The target was a TIGR00299 family protein from Clostridia, and the binder was an antibody Fv, numbered sequentially along its heavy chain (HC) and light chain (LC). None of these binders was made or tested; all structures and binding effects were computed.

Target sequence: MAECNIDDMNPEIYNYVSEKLFDVGALDVFKVPIMMKKDRPAVLFSVLYKKQNEELIEEIIFTETTTLGIRKKVIDRVCLNRKIKIVSTEYGDVSVKFAYYKGKEIKYKAEYEDCKALASKYNIPIKEIYEEVARKIRI

Starting design: VH: QITLKESGPTLVKPTQTLTLTCTVSGFSLEHVFIHWIRQPPGKALEWLGVIELAGEKEYNAAFMSRLTITKDNSKNQVVLTMNNMDPVDTATYYCARLAVENSMLTYWGQGTLVTVSS VL: DIQMTQSPSSLSASVGDRVTITCKASQDIYDDLAWYQQKPGKAPKLLIYDASNRATGVPDRFSGSGYGTDFTFTISSLQPEDIATYFCQQRNQQPYTFGQGTKLEIK

A model of the two together, with the target as the first chain:
Amino acid sequence: MAECNIDDMNPEIYNYVSEKLFDVGALDVFKVPIMMKKDRPAVLFSVLYKKQNEELIEEIIFTETTTLGIRKKVIDRVCLNRKIKIVSTEYGDVSVKFAYYKGKEIKYKAEYEDCKALASKYNIPIKEIYEEVARKIRI
Amino acid sequence: QITLKESGPTLVKPTQTLTLTCTVSGFSLEHVFIHWIRQPPGKALEWLGVIELAGEKEYNAAFMSRLTITKDNSKNQVVLTMNNMDPVDTATYYCARLAVENSMLTYWGQGTLVTVSS
Amino acid sequence: DIQMTQSPSSLSASVGDRVTITCKASQDIYDDLAWYQQKPGKAPKLLIYDASNRATGVPDRFSGSGYGTDFTFTISSLQPEDIATYFCQQRNQQPYTFGQGTKLEIK
Repeated sequence: MAECNIDDMNPEIYNYVSEKLFDVGALDVFKVPIMMKKDRPAVLFSVLYKKQNEELIEEIIFTETTTLGIRKKVIDRVCLNRKIKIVSTEYGDVSVKFAYYKGKEIKYKAEYEDCKALASKYNIPIKEIYEEVARKIRI
Repeated sequence: QITLKESGPTLVKPTQTLTLTCTVSGFSLEHVFIHWIRQPPGKALEWLGVIELAGEKEYNAAFMSRLTITKDNSKNQVVLTMNNMDPVDTATYYCARLAVENSMLTYWGQGTLVTVSS
Repeated sequence: DIQMTQSPSSLSASVGDRVTITCKASQDIYDDLAWYQQKPGKAPKLLIYDASNRATGVPDRFSGSGYGTDFTFTISSLQPEDIATYFCQQRNQQPYTFGQGTKLEIK
């Protein structure tokens, strides 16, 4: 993760730089309002990225912003294991994303487009499709 | 009542394009994903891909560059197209769907043997 | 891709014998495993789903067990009509992958 304090850049440029950073593989780009020394309003500009993209990320930050330096840090992350499975229901087939913690399923989300297609075909509220998927998962 | 049947050529020359049609009966393609699976003689089954409700597709990456699955809901047909056939593509080709009770590949076509040779 | 490895590749047994076939996944597939029977010239028939559940109409002599990476399929008392190839399939992750099969014969 790279971050820098910016207090002298046209605010319109942040969106442009963010777009370029995502284009080269940034995982996240965010801005935090801060007050710097002498009560100067500024932005903490932060970019999350994989090590393999570091050179491209740094080049964009230095060439497209007014910063003279970047602070870098390694971030530890814990992410849920996720799997996609097809669940067959009385209404039809739906792709479902499952999330696991310590080998245990703790949440799932049915694919919206599949549920929408079935709800439209049967002319019923989409929540009926979501509820049927939920019943099938408990089996 | 639920049936799937594969049809198409049984002999294809190397480099030619294979086109197989899965004709279904007893259910609507608007509700059910259709999978394609093949089995080379004496070898394990290979999952090729799936076509979803609105025509979205997921392909096995090993075949992705030469594989296309399409469907016509009004004709009850799902079509497999595989380009640049090679003798190693000789296999029995199946279409299949899940069963509601278990969400597993349960209803299979009878399969069609496609031989790729000069 | 998840590799499915079956053992043994072939098996010969007598009517009434207990038959055991194993399947090992190259990574954790929880209970997302099915067992199929395939007779020559025919499509696969589902026997066991979610590692241990018998499909509708499957005789009680067929059973499955396991979780994670190691799975077992059992025929408690072999019958003449059970001559077939048996294989496992994982559906934890696309592409779905299959074991190479166990050819079962009556001696």

The site comprised two strands with their connecting loop (target K83 to S95) and a neighbouring helical surface (including target D114 to Y122). In the starting model, HC H31, HC S103 and LC R91 hydrogen-bonded to the backbone of the strands, while HC F33 and HC L98 lay against target I86. HC L53 rested on the helix, and salt bridges joined HC E30 to target K121 and LC D32 to target K85. Each variant was compared with its parent, the best design up to that point.

## Variant 1

HC V100T + HC S103H + LC Q94P was evaluated and was predicted to bind far more weakly than the parent. In the parent, HC V100 had covered target T89 and E90, HC S103 had hydrogen-bonded to the backbone of target S88, and LC Q94 had only grazed target I86. The variant could not be placed reliably, so its contacts offered no explanation.

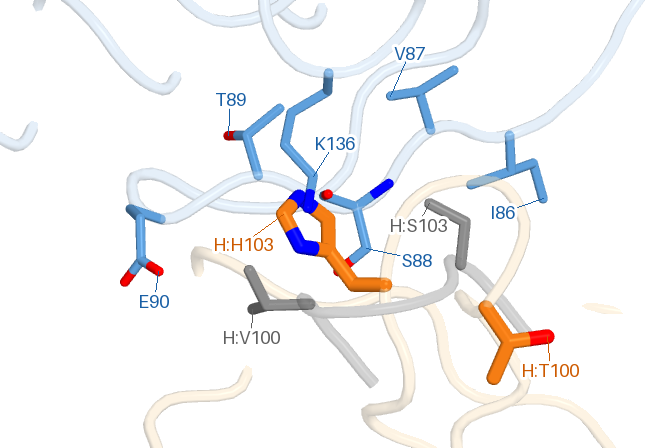
HC V100T + HC S103H overlaid on the parent pose near target S88, T89 and E90, with old side chains gray, new ones orange and target residues blue. Throughout, dashed lines are the polar contacts of just the one model drawn; the description keeps to bonds found in a majority of the models.

## Variant 2

With HC L53D + HC S103R + LC Y30F, the predicted affinity fell sharply. No credible complex emerged. HC L53 had packed against target D114, A117 and L118, where aspartate would remove hydrophobic surface and bring like charges together. Arginine may also have been too long to replace HC S103 at target S88, and LC Y30F removed a hydroxyl from a ring that had touched target Y100 and G103.

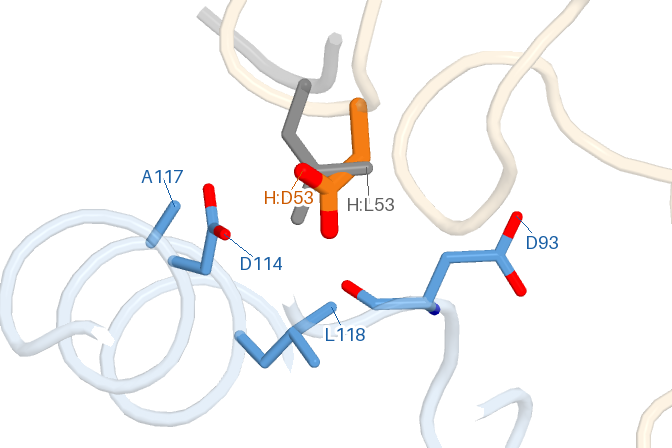
HC L53D overlaid on the parent pose beside target D114, A117 and L118.

## Variant 3

Carrying HC V100A + HC S103Q, the Fv was expected to be a much weaker binder than the parent. Its position on the target was uncertain. Alanine would offer target T89 and E90 less surface than valine, and glutamine might overshoot serine's hydrogen bond to target S88, but these effects were not separated.

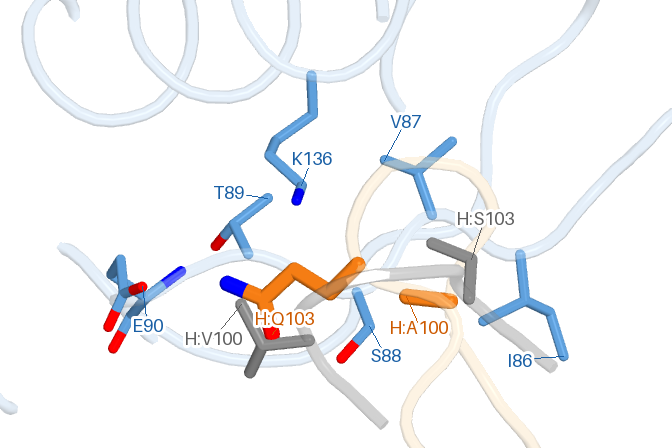
HC V100A + HC S103Q superimposed on the parent pose near target S88, T89, E90 and K136.

## Variant 4

HC H31I + HC L98H was evaluated and was predicted to bind more strongly than the parent. HC I31 kept the main-chain hydrogen bond with target D93 and the packing on target L118 and Y122, but no longer packed against target K121. HC H98 stayed against target I86 while giving up leucine's packing on target S88. An aliphatic side chain may have suited the hydrophobic patch on the helix, although no new contact explained the gain and neither substitution was tried alone. Both were carried forward.

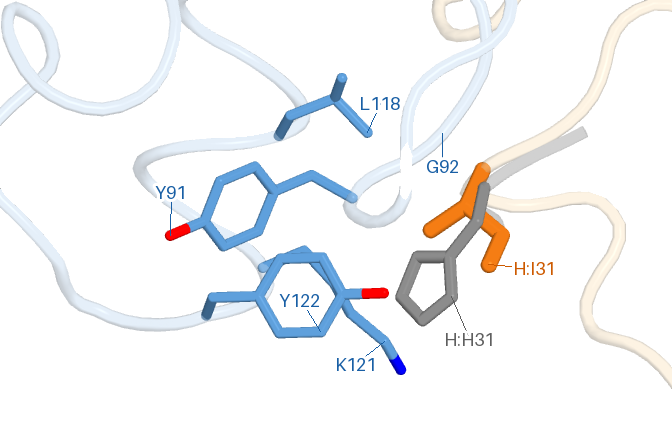
HC H31I beside target L118, K121 and Y122.

## Variant 5

With HC V100T + HC S103Y, the computed affinity dropped far below that of the new parent. No dependable binding mode was found. HC S103 had fitted against target V87 while bonding to the backbone of target S88, a space plausibly too tight for tyrosine. Threonine also put a hydroxyl in place of a methyl in the side chain facing target T89 and E90.

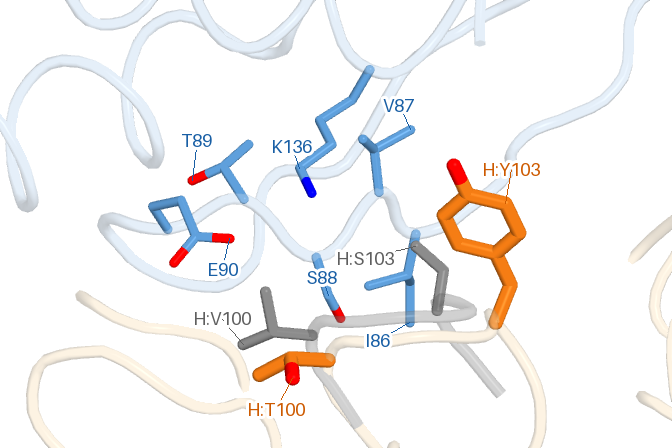
HC V100T + HC S103Y with target I86 to E90 and K136.

## Variant 6

Carrying HC I31R + HC V32Y, the Fv was predicted to be a far weaker binder than the parent. HC I31 had sat against target L118 and Y122, and HC V32 had scarcely reached target D93. Both replacements were larger and more polar, but without a reliable model of the complex, neither could be singled out.

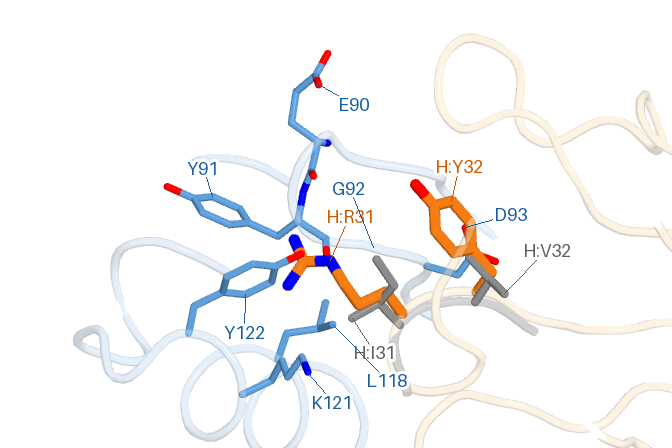
HC I31R + HC V32Y overlaid on the parent pose near target G92, D93, L118 and Y122.

## Variant 7

HC F33L + LC Y30L was evaluated, and its modelled binding was weaker than the parent's. HC L33 retained the contacts with target I86 and D93 but lost those the ring had made with target V94, S95 and D114. LC L30 no longer held target Y100 and G103. Elsewhere, HC E52 and HC E58 picked up target S95 and HC A54 met target E113, while HC L53 left target D114. These adjustments apparently did not make up for the missing aromatic surfaces.

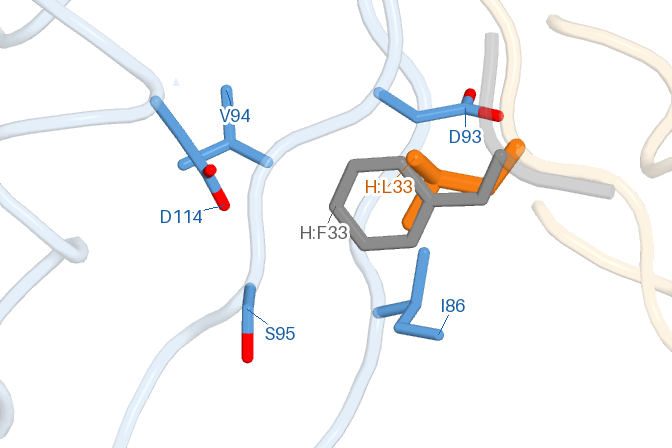
HC F33L among target I86, D93, V94, S95 and D114.

## Variant 8

With HC I31R + HC V100T, the predicted affinity fell steeply. The variant had no well-defined placement, leaving the cause unresolved. Each substitution made a nonpolar contact residue more polar, the first beside target L118 and Y122 and the second beside target T89 and E90.

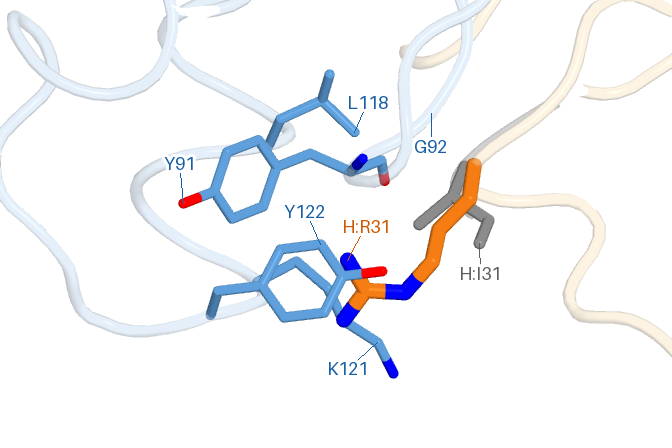
HC I31R superimposed on the parent pose beside target Y91, L118 and Y122.

## Variant 9

Carrying HC E30T + HC I31R, the Fv was expected to be a much poorer binder than the parent. No trustworthy complex was obtained. HC E30 had both packed against target K121 and formed a salt bridge with it. A short, neutral threonine could not preserve that charge pair, which may have contributed to the loss.

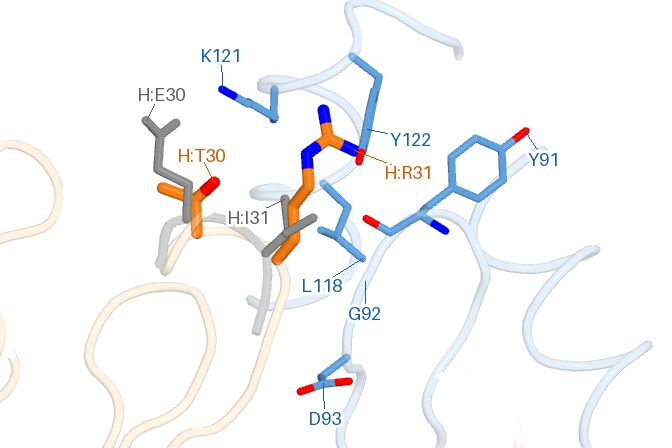
HC E30T + HC I31R overlaid on the parent pose near target D93, K121 and Y122.

## Variant 10

HC F33W + LC R91S was evaluated and was computed to bind far more weakly than the parent. Its interface could not be modelled with confidence. HC F33 had been surrounded by target I86, D93, V94, S95 and D114, perhaps leaving no room for an indole. Serine was also probably too short to reproduce the hydrogen bond from LC R91 to the backbone of target I86.

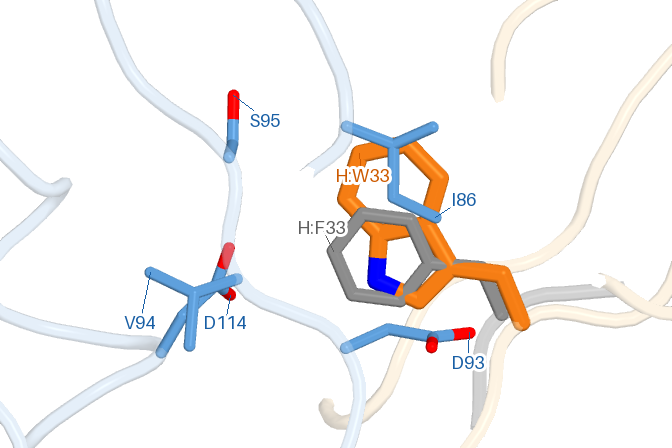
HC F33W with target I86, D93, V94, S95 and D114.

## Variant 11

With HC S103N + LC R91K + LC Q93Y, the predicted affinity stayed about where it was. HC N103 hydrogen-bonded to the backbone of target I86 and S88 and to the S88 side chain, suggesting that a compact amide could stand in for serine. LC Y93 packed against target K83, which glutamine had only brushed. However, LC K91 lost arginine's bond to target I86, and the HC V100 backbone lost its bond to target K136. Gains and losses appeared to cancel, and the parent was retained.

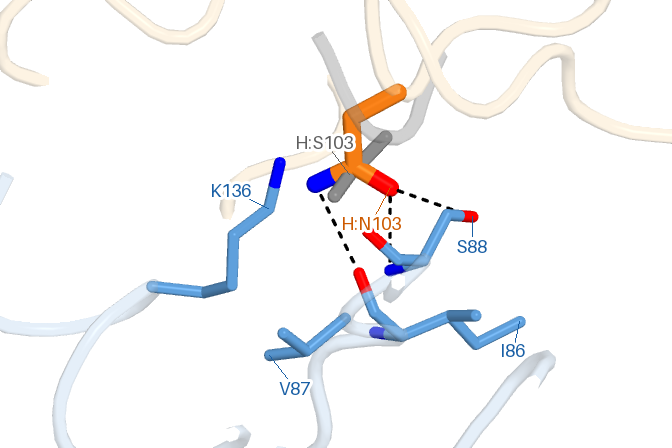
HC S103N beside target I86, V87 and S88.

## Variant 12

Carrying HC I31R + HC V32F + LC Q94L, the Fv was predicted to be a stronger binder than the parent. HC R31 preserved isoleucine's contacts, added packing on target K121, and hydrogen-bonded to target Y122 and the backbone of target E90 and Y91. HC F32 lay over target G92 and D93, where valine had made little contact. LC L94, unlike the disengaged glutamine, packed against target I84 and I86 and formed a main-chain hydrogen bond with the former.

These additions seemingly outweighed the loss of the HC V100 bond to target K136 and of LC D32 packing on target K85. Because HC I31R had also appeared in variants 6, 8 and 9, any benefit from it probably depended on the accompanying residues. All three substitutions were carried forward.

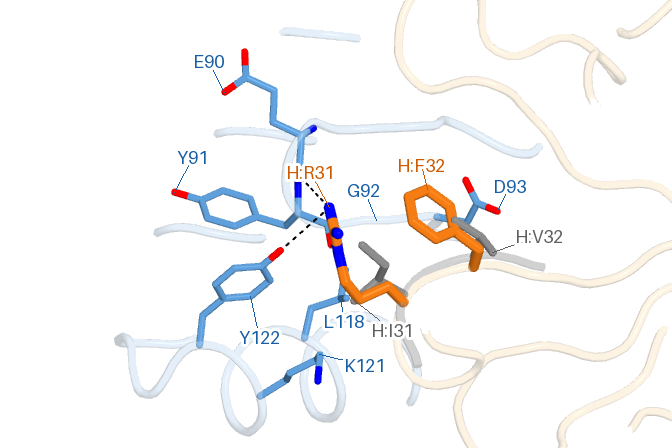
HC I31R + HC V32F with target E90 to D93, L118, K121 and Y122.

## Variant 13

HC F33Y + HC H35F + LC R91Y was evaluated and was predicted to bind far more weakly than the new parent. No convincing placement was found. The added hydroxyl may have crowded the closely packed HC F33 position, and tyrosine may not have kept the LC R91 bond to the backbone of target I86. HC H35 had been only marginally in contact with that residue, so its role was unclear.

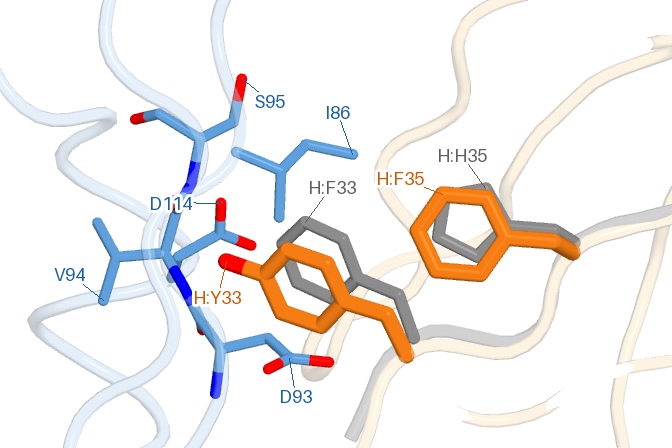
HC F33Y + HC H35F overlaid on the parent pose near target I86, S95 and D114.

## Variant 14

With HC F32Y + LC P95S, the modelled affinity fell by a wide margin. The binder shifted, and HC Y32 merely skimmed target G92 and D93. HC E30 lost its packing on target K121, and HC E52 packing and an HC L53 backbone bond to target D114 disappeared. As in variant 6, a tyrosine hydroxyl may have been poorly accommodated here. LC position 95 had no persistent target contact before or after, but removing proline could have altered the loop bearing LC L94.

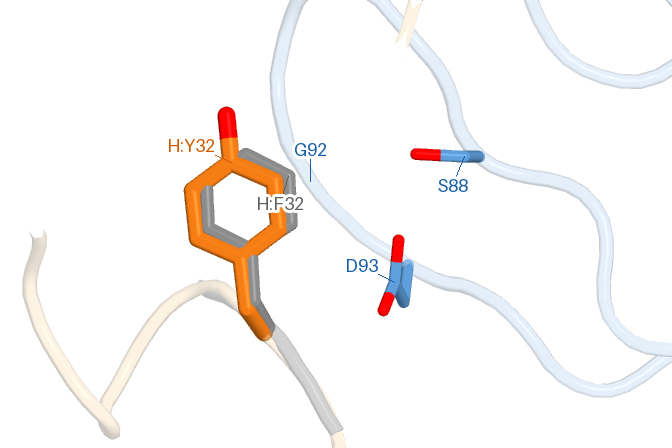
HC F32Y near target S88, G92 and D93, with the parent overlaid on the variant pose.

## Variant 15

Carrying HC S28T + HC A99S, the Fv was expected to bind about as well as the parent. Before and after substitution, HC position 28 only grazed target K121, and HC position 99 only grazed target S88. Such marginal contacts plausibly tolerated small changes, and the parent was kept.

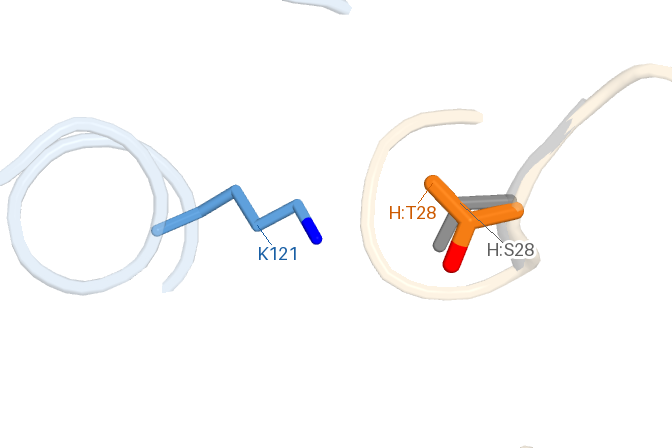
HC S28T beside target K121.

## Final design and site preferences

Variant 12 was the best design overall. It differed from the start by HC H31R + HC V32F + HC L98H + LC Q94L and was predicted to bind far more strongly, through a confidently modelled interface.

Final design: VH: QITLKESGPTLVKPTQTLTLTCTVSGFSLERFFIHWIRQPPGKALEWLGVIELAGEKEYNAAFMSRLTITKDNSKNQVVLTMNNMDPVDTATYYCARHAVENSMLTYWGQGTLVTVSS VL: DIQMTQSPSSLSASVGDRVTITCKASQDIYDDLAWYQQKPGKAPKLLIYDASNRATGVPDRFSGSGYGTDFTFTISSLQPEDIATYFCQQRNQLPYTFGQGTKLEIK

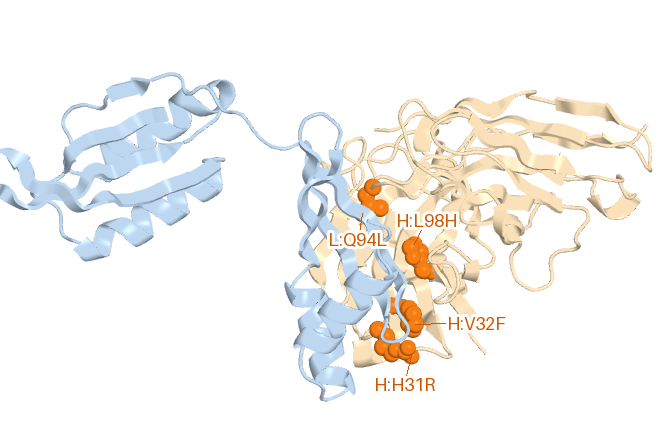
The final complex, with the target pale blue, the binder pale orange and side chains that differ from the start shown as orange spheres.

The predictions favored a CDR-H1 that spanned the strands and the helix: an acidic HC E30 for target K121, a long hydrogen-bond donor in HC R31 for the target loop and Y122, and phenylalanines at HC 32 and 33. Arginine was favored only in combination with HC F32 and LC L94. Aliphatic side chains suited HC 53 on the helix, HC 100 at target T89, and LC 94 at target I84 and I86. Along the strand, the preferred model used hydrogen bonds from HC H98, LC R91 and a small polar residue at HC 103, together with the LC D32 salt bridge to target K85.

The predictions disfavored variants with tyrosine at HC 32, smaller or larger replacements for HC F33, side chains bulkier than asparagine at HC 103, threonine or alanine at HC 100, aspartate at HC 53, threonine at HC 30, or serine or tyrosine at LC 91. Every variant combined substitutions, so these preferences at individual positions remained inferences.